Fitting an antibody to a bacterial superoxide dismutase

A glutamate stands at the end of a helix on a superoxide dismutase from a Bryobacteraceae bacterium, with several side chains of an antibody Fv gathered around it. The site continues across neighboring helices and an exposed strand edge. All structures and binding changes here are a model's predictions, and none is an observation.

Target: MRILSVLTPKSTANRSDFERLSLSEEKTLWQLYAGHKVREMYFQPEPIKVVLVWEEENISKVSELLATLPMVQEDLFSIELIHLGPWMPLQALFREEALQ

Starting antibody: VH: QVQLQQSDAELVKPGASVKISCKASGYNSTKPGLHWVKQKPEQGLEWIGYISMRYGRTKYNEKFKGKATLTADKSSSTAYMQLNSLTSEDSAVYFCKMLLNIYWGQGTTLTVSS VL: DIVMTQSQKFMSTSLGNRVSVTCKASQNIGVYVAWFQQKPGQSPKTLIYSASNRYSGVPDRFTGSGSGTDFTLTINNVQSEDLAEYFCQQHKETPETFGGGTKLEIK

Computed backbone of the complex, before any changes:
Amino acid sequence: MRILSVLTPKSTANRSDFERLSLSEEKTLWQLYAGHKVREMYFQPEPIKVVLVWEEENISKVSELLATLPMVQEDLFSIELIHLGPWMPLQALFREEALQ
Amino acid sequence: QVQLQQSDAELVKPGASVKISCKASGYNSTKPGLHWVKQKPEQGLEWIGYISMRYGRTKYNEKFKGKATLTADKSSSTAYMQLNSLTSEDSAVYFCKMLLNIYWGQGTTLTVSS
Amino acid sequence: DIVMTQSQKFMSTSLGNRVSVTCKASQNIGVYVAWFQQKPGQSPKTLIYSASNRYSGVPDRFTGSGSGTDFTLTINNVQSEDLAEYFCQQHKETPETFGGGTKLEIK
């Protein structure tokens, strides 16, 4: 199952907190990436957002893995989760008129 | 499976202090951030604060500064909440919970009675 | 602090009906709303995170919707085990804040 998480800095988060945690955050993200839990990682520079694409069985498991991130543990982010399904419009390729 | 196991119910006198524990167990959740929540009967929930088990950092709701003190023992994966100068207003059920609301403890009932 | 308001303290319904529990935030909080179920004598159980994402073990008949300031938890085909209190919670900013709860009764 593919799940998208969008992490947005909370208004109370300070730049110094992000700088202090940056190395431990990157080490944790690398382990998740190398372990095939995080498939893609993106950084939106303005406004600042972290975008992670997960491979896991459900939303609850993704939340467990997010909770291992140092910056998440320090309550620095507002987190949105989005379940990603298959590209449904692709089904048009299997209609009778397309198979001709 | 991750579990949050809290200490038993407490019956205490006004003016006393109490220390409630929350032990995290399970795989790969070795250093979870833990939140504490107060629930009074027939009332809503109030967030007390959180503690980062990994770093020991705390953040408190202003309402509970001076009332609650959060600590952790990283080696036992146990978080503690100490409540001081107890009054009847502190009688409630106290929950610990993990980040992103993944798991809740079973609750610890505190009764402050003269 | 962001105030979460559940204007209905009590709701009554019959088995198989559809009910909607509403929650209003004092400011725009995007989709940063969670919903909890608490059965009598039990700890809360998280149903939904980020307005619409069901957690593991939550039946499909529970759906969350809304963004901005107005949020809804809808329970379709109400079952006897849905007798509980339902809370909303914002997770946009610290401190986390909770709605006052809505008790669902089943006739």

Numbering is sequential along each chain. Antibody residues are marked heavy or light, and unmarked residues, such as that glutamate, Glu74, are the target's. Each variant is built on and compared with the working design, the best so far.

Problem: What does heavy I102Y do in CDR-H3?

Solution: It underperforms in silico. Heavy Ile102 packs against Ser63 and Glu64, whereas tyrosine finds no steady contact. A compact aliphatic side chain probably fits this helix face better than a ring.

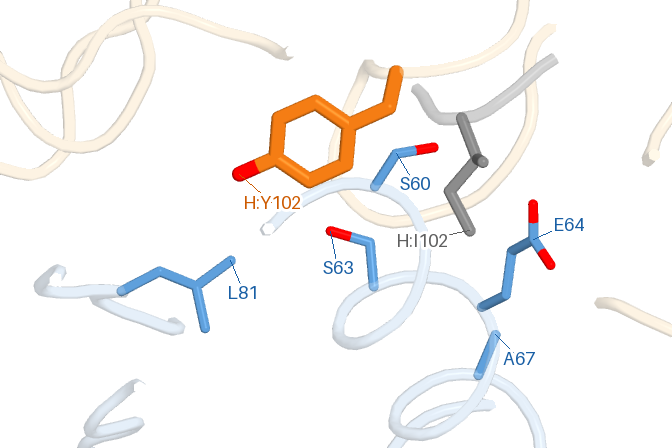
Heavy I102Y near Ser63 and Glu64, with the old side chain gray, the new one orange and target residues blue. Each close-up shows one of several predicted models, with close polar atoms joined by dashes; a bond that most other predictions lack is treated as absent in the text.

Problem: How does light Y32R fare in CDR-L1?

Solution: It is computed to be neutral. Light Tyr32 lies along Ser78, Ile79 and Glu80. Arginine gives up Ile79 but hydrogen-bonds to Ser78 and still rests on Glu80, apparently an even trade.

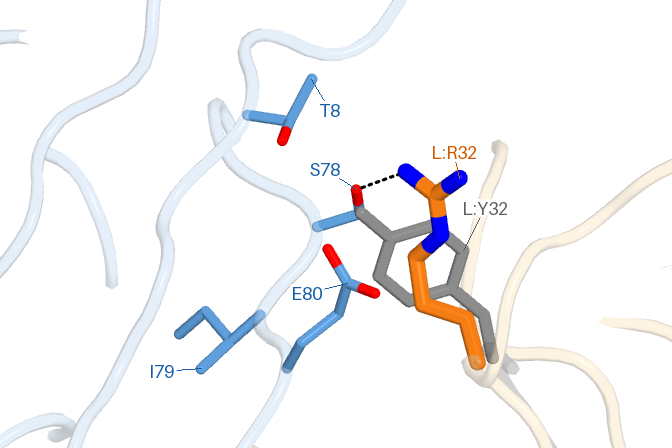
Light Y32R beside Ser78, Ile79 and Glu80.

Problem: What follows from heavy K59R in CDR-H2?

Solution: The score hardly moves. Lysine only grazes Thr12, and the longer arginine hydrogen-bonds to it. Meanwhile light Thr94 loses its bond to Lys10, which may cancel the gain.

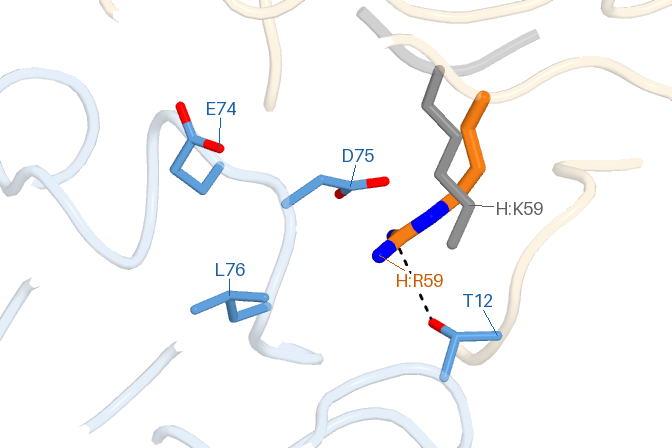
Heavy K59R near Thr12 and Asp75.

Problem: What about methionine in CDR-L1, light Y32M?

Solution: It ties in silico. Of the tyrosine's partners, methionine keeps only Ser78, so broad coverage of the strand seems dispensable here.

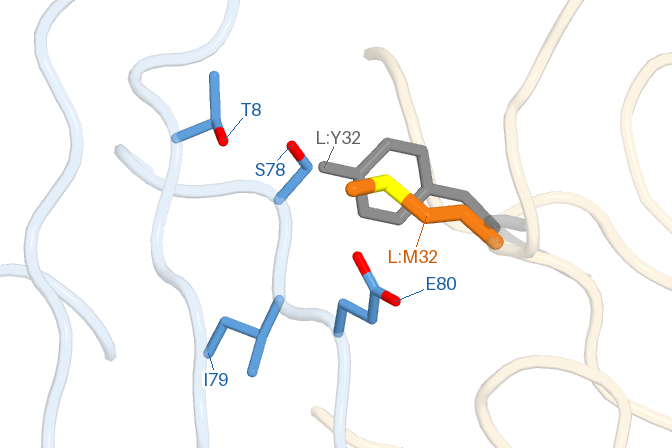
Light Y32M beside Ser78, Ile79 and Glu80.

Problem: How does heavy Y50L change CDR-H2?

Solution: It outperforms in silico and becomes the working design. Heavy Tyr50 packs on Glu74 and Asp75 and hydrogen-bonds to the Glu74 backbone, while leucine keeps just the Asp75 packing. Heavy Lys59 now bonds to that backbone, and heavy Arg54 to Thr28. The smaller side chain may let its neighbors settle closer.

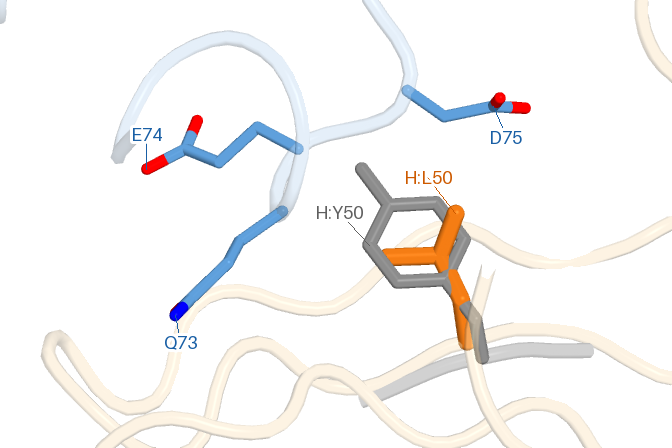
Heavy Y50L beside Glu74 and Asp75.

Problem: What comes of heavy Y55L + light K92S, in CDR-H2 and CDR-L3?

Solution: The pair is computed to be neutral. Heavy Tyr55 packs on Leu21 and Pro70 and bonds to Ser24, but leucine merely brushes the target. Light Ser92 keeps the lysine's bond to Ser78, which comes from the main chain and needs no particular side chain.

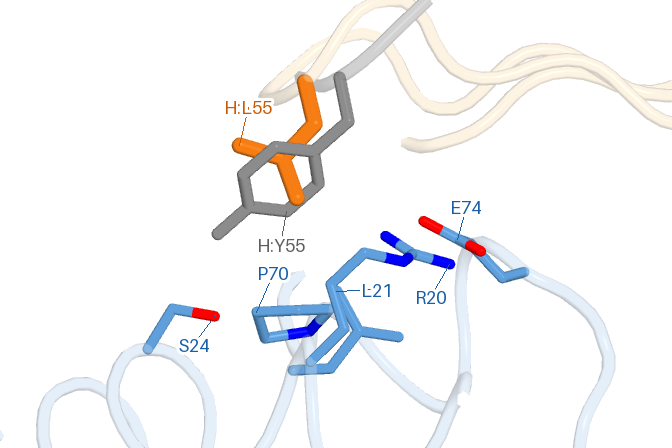
Heavy Y55L near Leu21, Ser24 and Pro70.

Problem: How does CDR-H2 take heavy Y55T + heavy K59H?

Solution: This variant is level by the score. Threonine exchanges the tyrosine's contacts for a hydrogen bond to Glu74, while histidine loses the lysine's bond to the Glu74 backbone. These changes may offset each other.

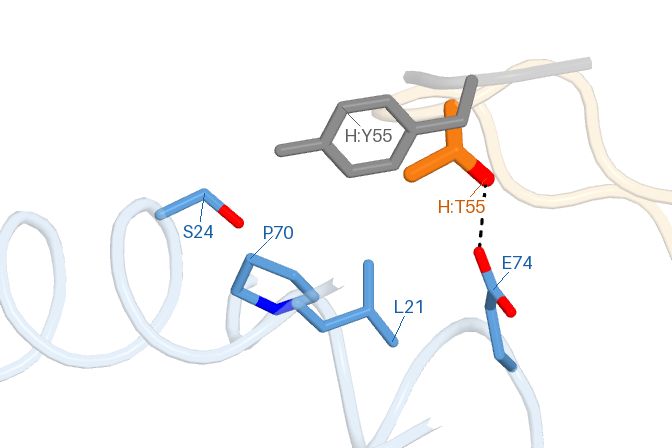
Heavy Y55T near Leu21, Pro70 and Glu74.

Problem: What is the effect of heavy S52K + light Y55H, in CDR-H2 and CDR-L2?

Solution: It is computed to be strongly unfavorable. In the working design, heavy Ser52 hydrogen-bonds to Gln73, and light Tyr55 packs on Ile59 and bonds to Ser63. The variant cannot be placed reliably on the target, so it offers no contacts to compare. Lysine might crowd the serine's spot, or histidine fall short of the helix, but neither swap can be singled out.

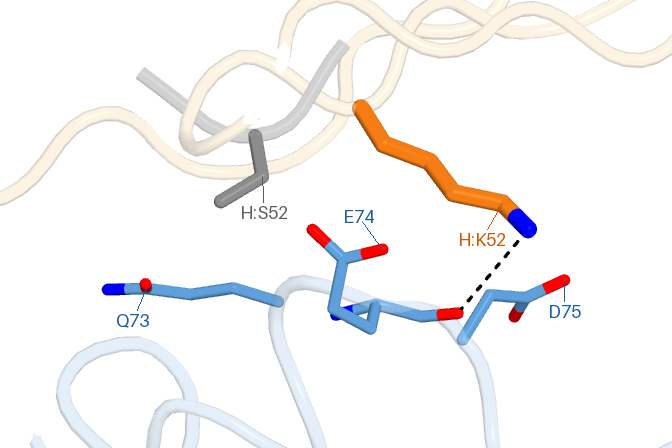
Heavy S52K near Gln73, Glu74 and Asp75.

Problem: Where does light Y55A + light H91V, in CDR-L2 and CDR-L3, leave the design?

Solution: It is inferior by the score. Alanine loses the Ser63 bond and scarcely reaches Ile59, while light position 91 only skims the target with either side chain. Heavy Leu100 and heavy Ile102 also lose packing. Removing the tyrosine is the likelier cause, though the swaps are not separated.

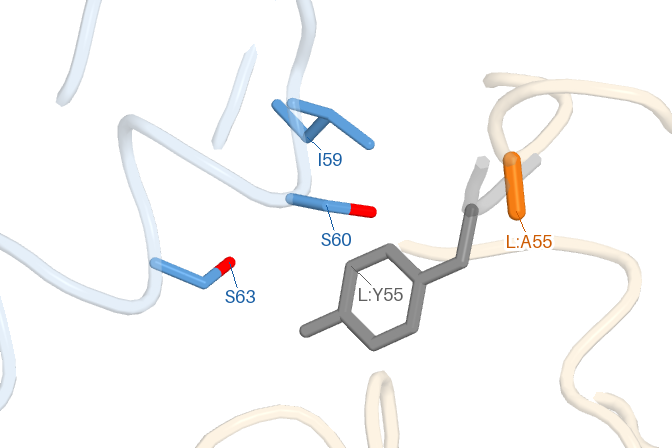
Light Y55A near Ile59 and Ser63.

Problem: What happens with heavy P32I + light Y32H, one in each CDR1?

Solution: The two designs perform alike in silico. Isoleucine, like proline, hardly meets the target. Histidine preserves the tyrosine's packing on Ser78, Ile79 and Glu80 but drops the bond to Thr8 seen in the working design, with no evident cost.

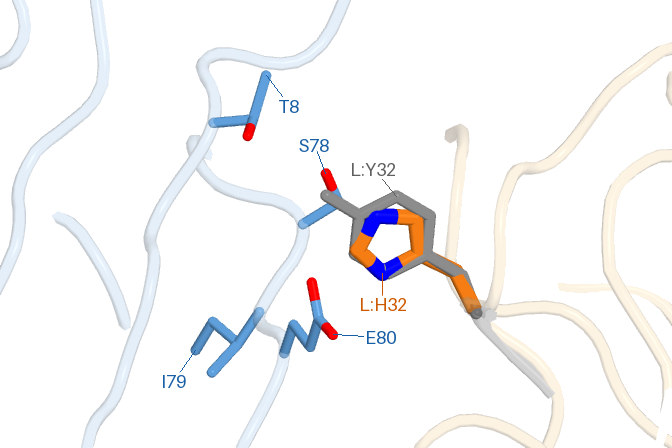
Light Y32H beside Thr8, Ser78, Ile79 and Glu80.

Problem: What does heavy L99V do in CDR-H3?

Solution: It is computed to be favorable and is carried forward. Leucine packs on Val72, and the shorter valine packs on Ala67. Light Ser56 also gains hydrogen bonds to Asn58 and Ser60, though a few contacts elsewhere disappear. Valine may seat the loop more snugly on this nonpolar patch.

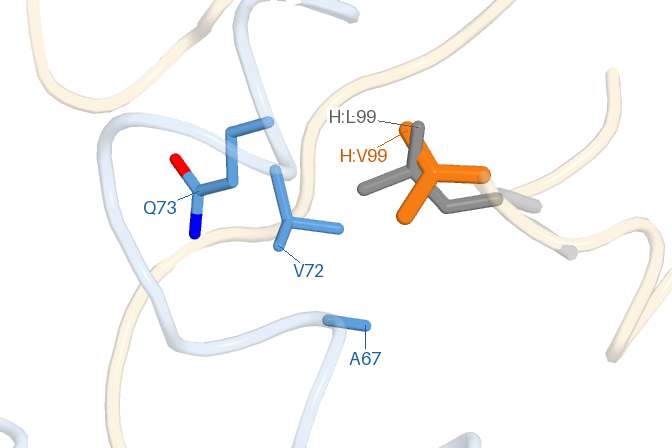
Heavy L99V near Ala67 and Val72.

Problem: How does light N53A + light P95H fare, in CDR-L2 and CDR-L3?

Solution: The pair is superior by the score, and both swaps join the working design. Alanine gives up the asparagine's bond to the Leu81 backbone but still packs on Ile59 and Leu81, nonpolar partners that suit a methyl group. Light position 95 has no steady contact before or after. Farther away, heavy Arg54 gains contacts with Pro70 and Gln73, while heavy Arg57 loses its salt bridge to Glu74. These mixed changes do not clearly explain the gain or assign it to either swap.

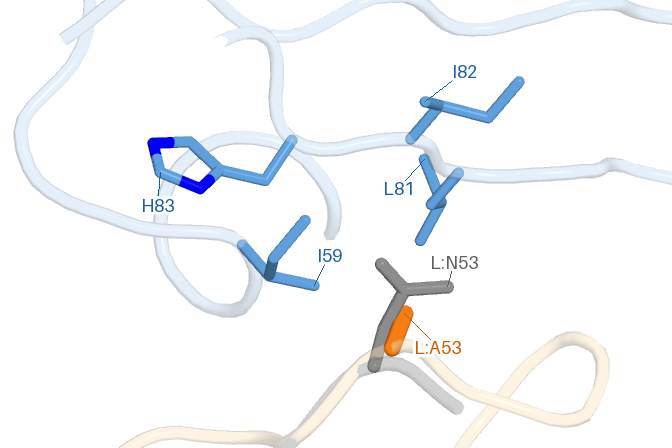
Light N53A beside Ile59 and Leu81.

Problem: What does heavy Y27H + heavy K31R bring to CDR-H1?

Solution: It makes no real difference in silico. Heavy position 27 goes from grazing Glu64 to no steady contact, and heavy Arg31 makes the same main-chain bond to Gln73 as lysine.

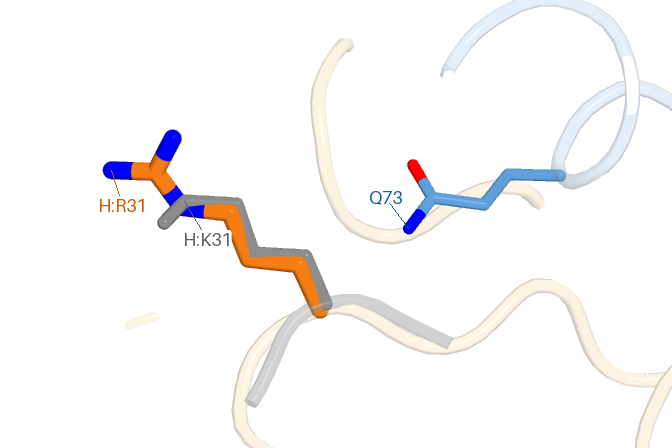
Heavy K31R beside Gln73.

Problem: What about heavy Y27F + heavy Y103T, in CDR-H1 and CDR-H3?

Solution: This is computed to be neutral. Phenylalanine stays clear of the target, and threonine loses both the packing and the hydrogen bond of heavy Tyr103 with Glu64. The contacts do not explain why that loss is tolerated.

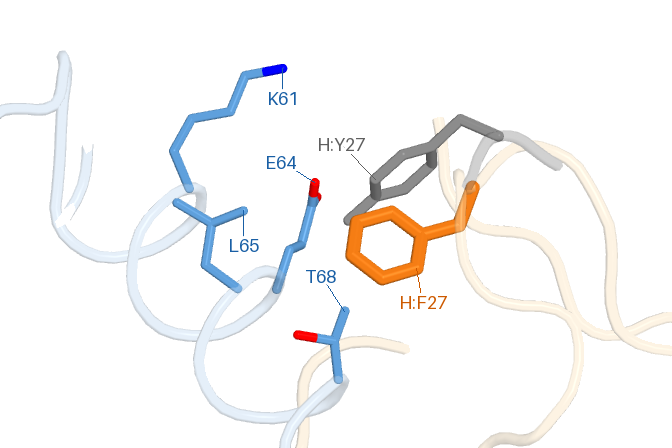
Heavy Y27F near Glu64 and Thr68.

Problem: How does heavy Y55Q + heavy Y103R, in CDR-H2 and CDR-H3, compare?

Solution: The score stays about the same. Glutamine keeps the tyrosine's packing on Leu21 and adds Glu74. Arginine replaces the hydrogen bond and packing at Glu64 with a salt bridge, which may gain little because water competes for exposed charges.

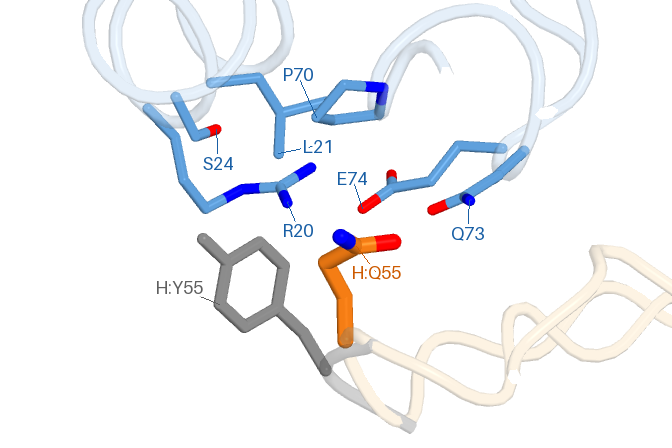
Heavy Y55Q near Leu21 and Glu74.

Problem: What results from heavy R54H + heavy I102H, in CDR-H2 and CDR-H3?

Solution: The variant underperforms in silico. Heavy Arg54 packs on Pro70 and bonds to Gln73, whereas histidine only brushes Gln73. Heavy His102 leaves Ser63 and Glu64 for Ser60. This echoes heavy I102Y, but either swap could be responsible.

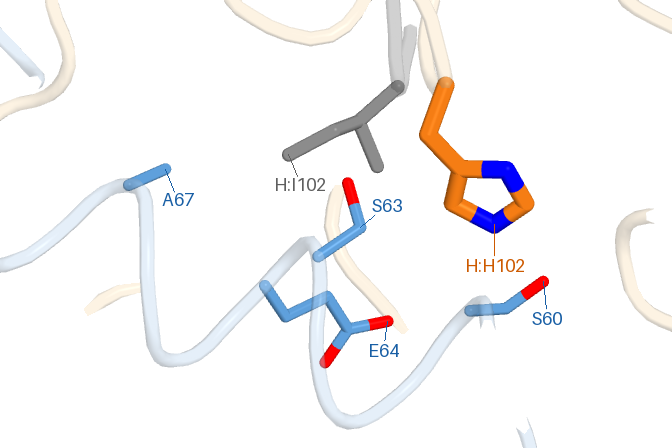
Heavy I102H near Ser60, Ser63 and Glu64.

The best design carries heavy Y50L + heavy L99V + light N53A + light P95H. It far outperforms the start in silico, and its interface is predicted with confidence.

Final antibody: VH: QVQLQQSDAELVKPGASVKISCKASGYNSTKPGLHWVKQKPEQGLEWIGLISMRYGRTKYNEKFKGKATLTADKSSSTAYMQLNSLTSEDSAVYFCKMVLNIYWGQGTTLTVSS VL: DIVMTQSQKFMSTSLGNRVSVTCKASQNIGVYVAWFQQKPGQSPKTLIYSASARYSGVPDRFTGSGSGTDFTLTINNVQSEDLAEYFCQQHKETHETFGGGTKLEIK

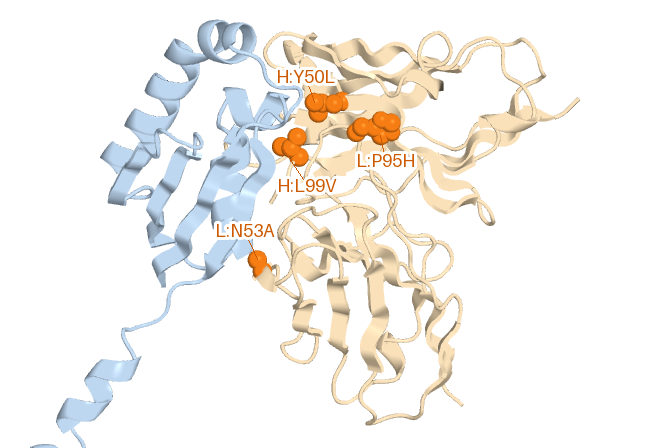
The whole final complex, with the target pale blue, the antibody pale orange and side chains that differ from the start as orange spheres.

For this target, the predictions favor aliphatic side chains in CDR-H3: heavy Val99 against Ala67 and Val72, and heavy Ile102 against Ser63 and Glu64. Between them heavy Leu100, never swapped, packs on Ser63, Leu66, Ala67 and Ile79. Beside Glu74 and Asp75, leucine is preferred to tyrosine at heavy 50.

With evidence only from paired swaps, they also favor a small heavy Ser52, a long heavy Arg54 reaching Pro70 and Gln73, light Tyr55 spanning Ile59 and Ser63, and light Ala53 together with light His95. Light 32 and heavy 27, 55, 59 and 103 tolerate varied side chains. The changes to avoid are a ring at heavy 102, shrinking light Tyr55, and above all heavy S52K + light Y55H. Overall, the predictions favor a close fit over extra polar bonds.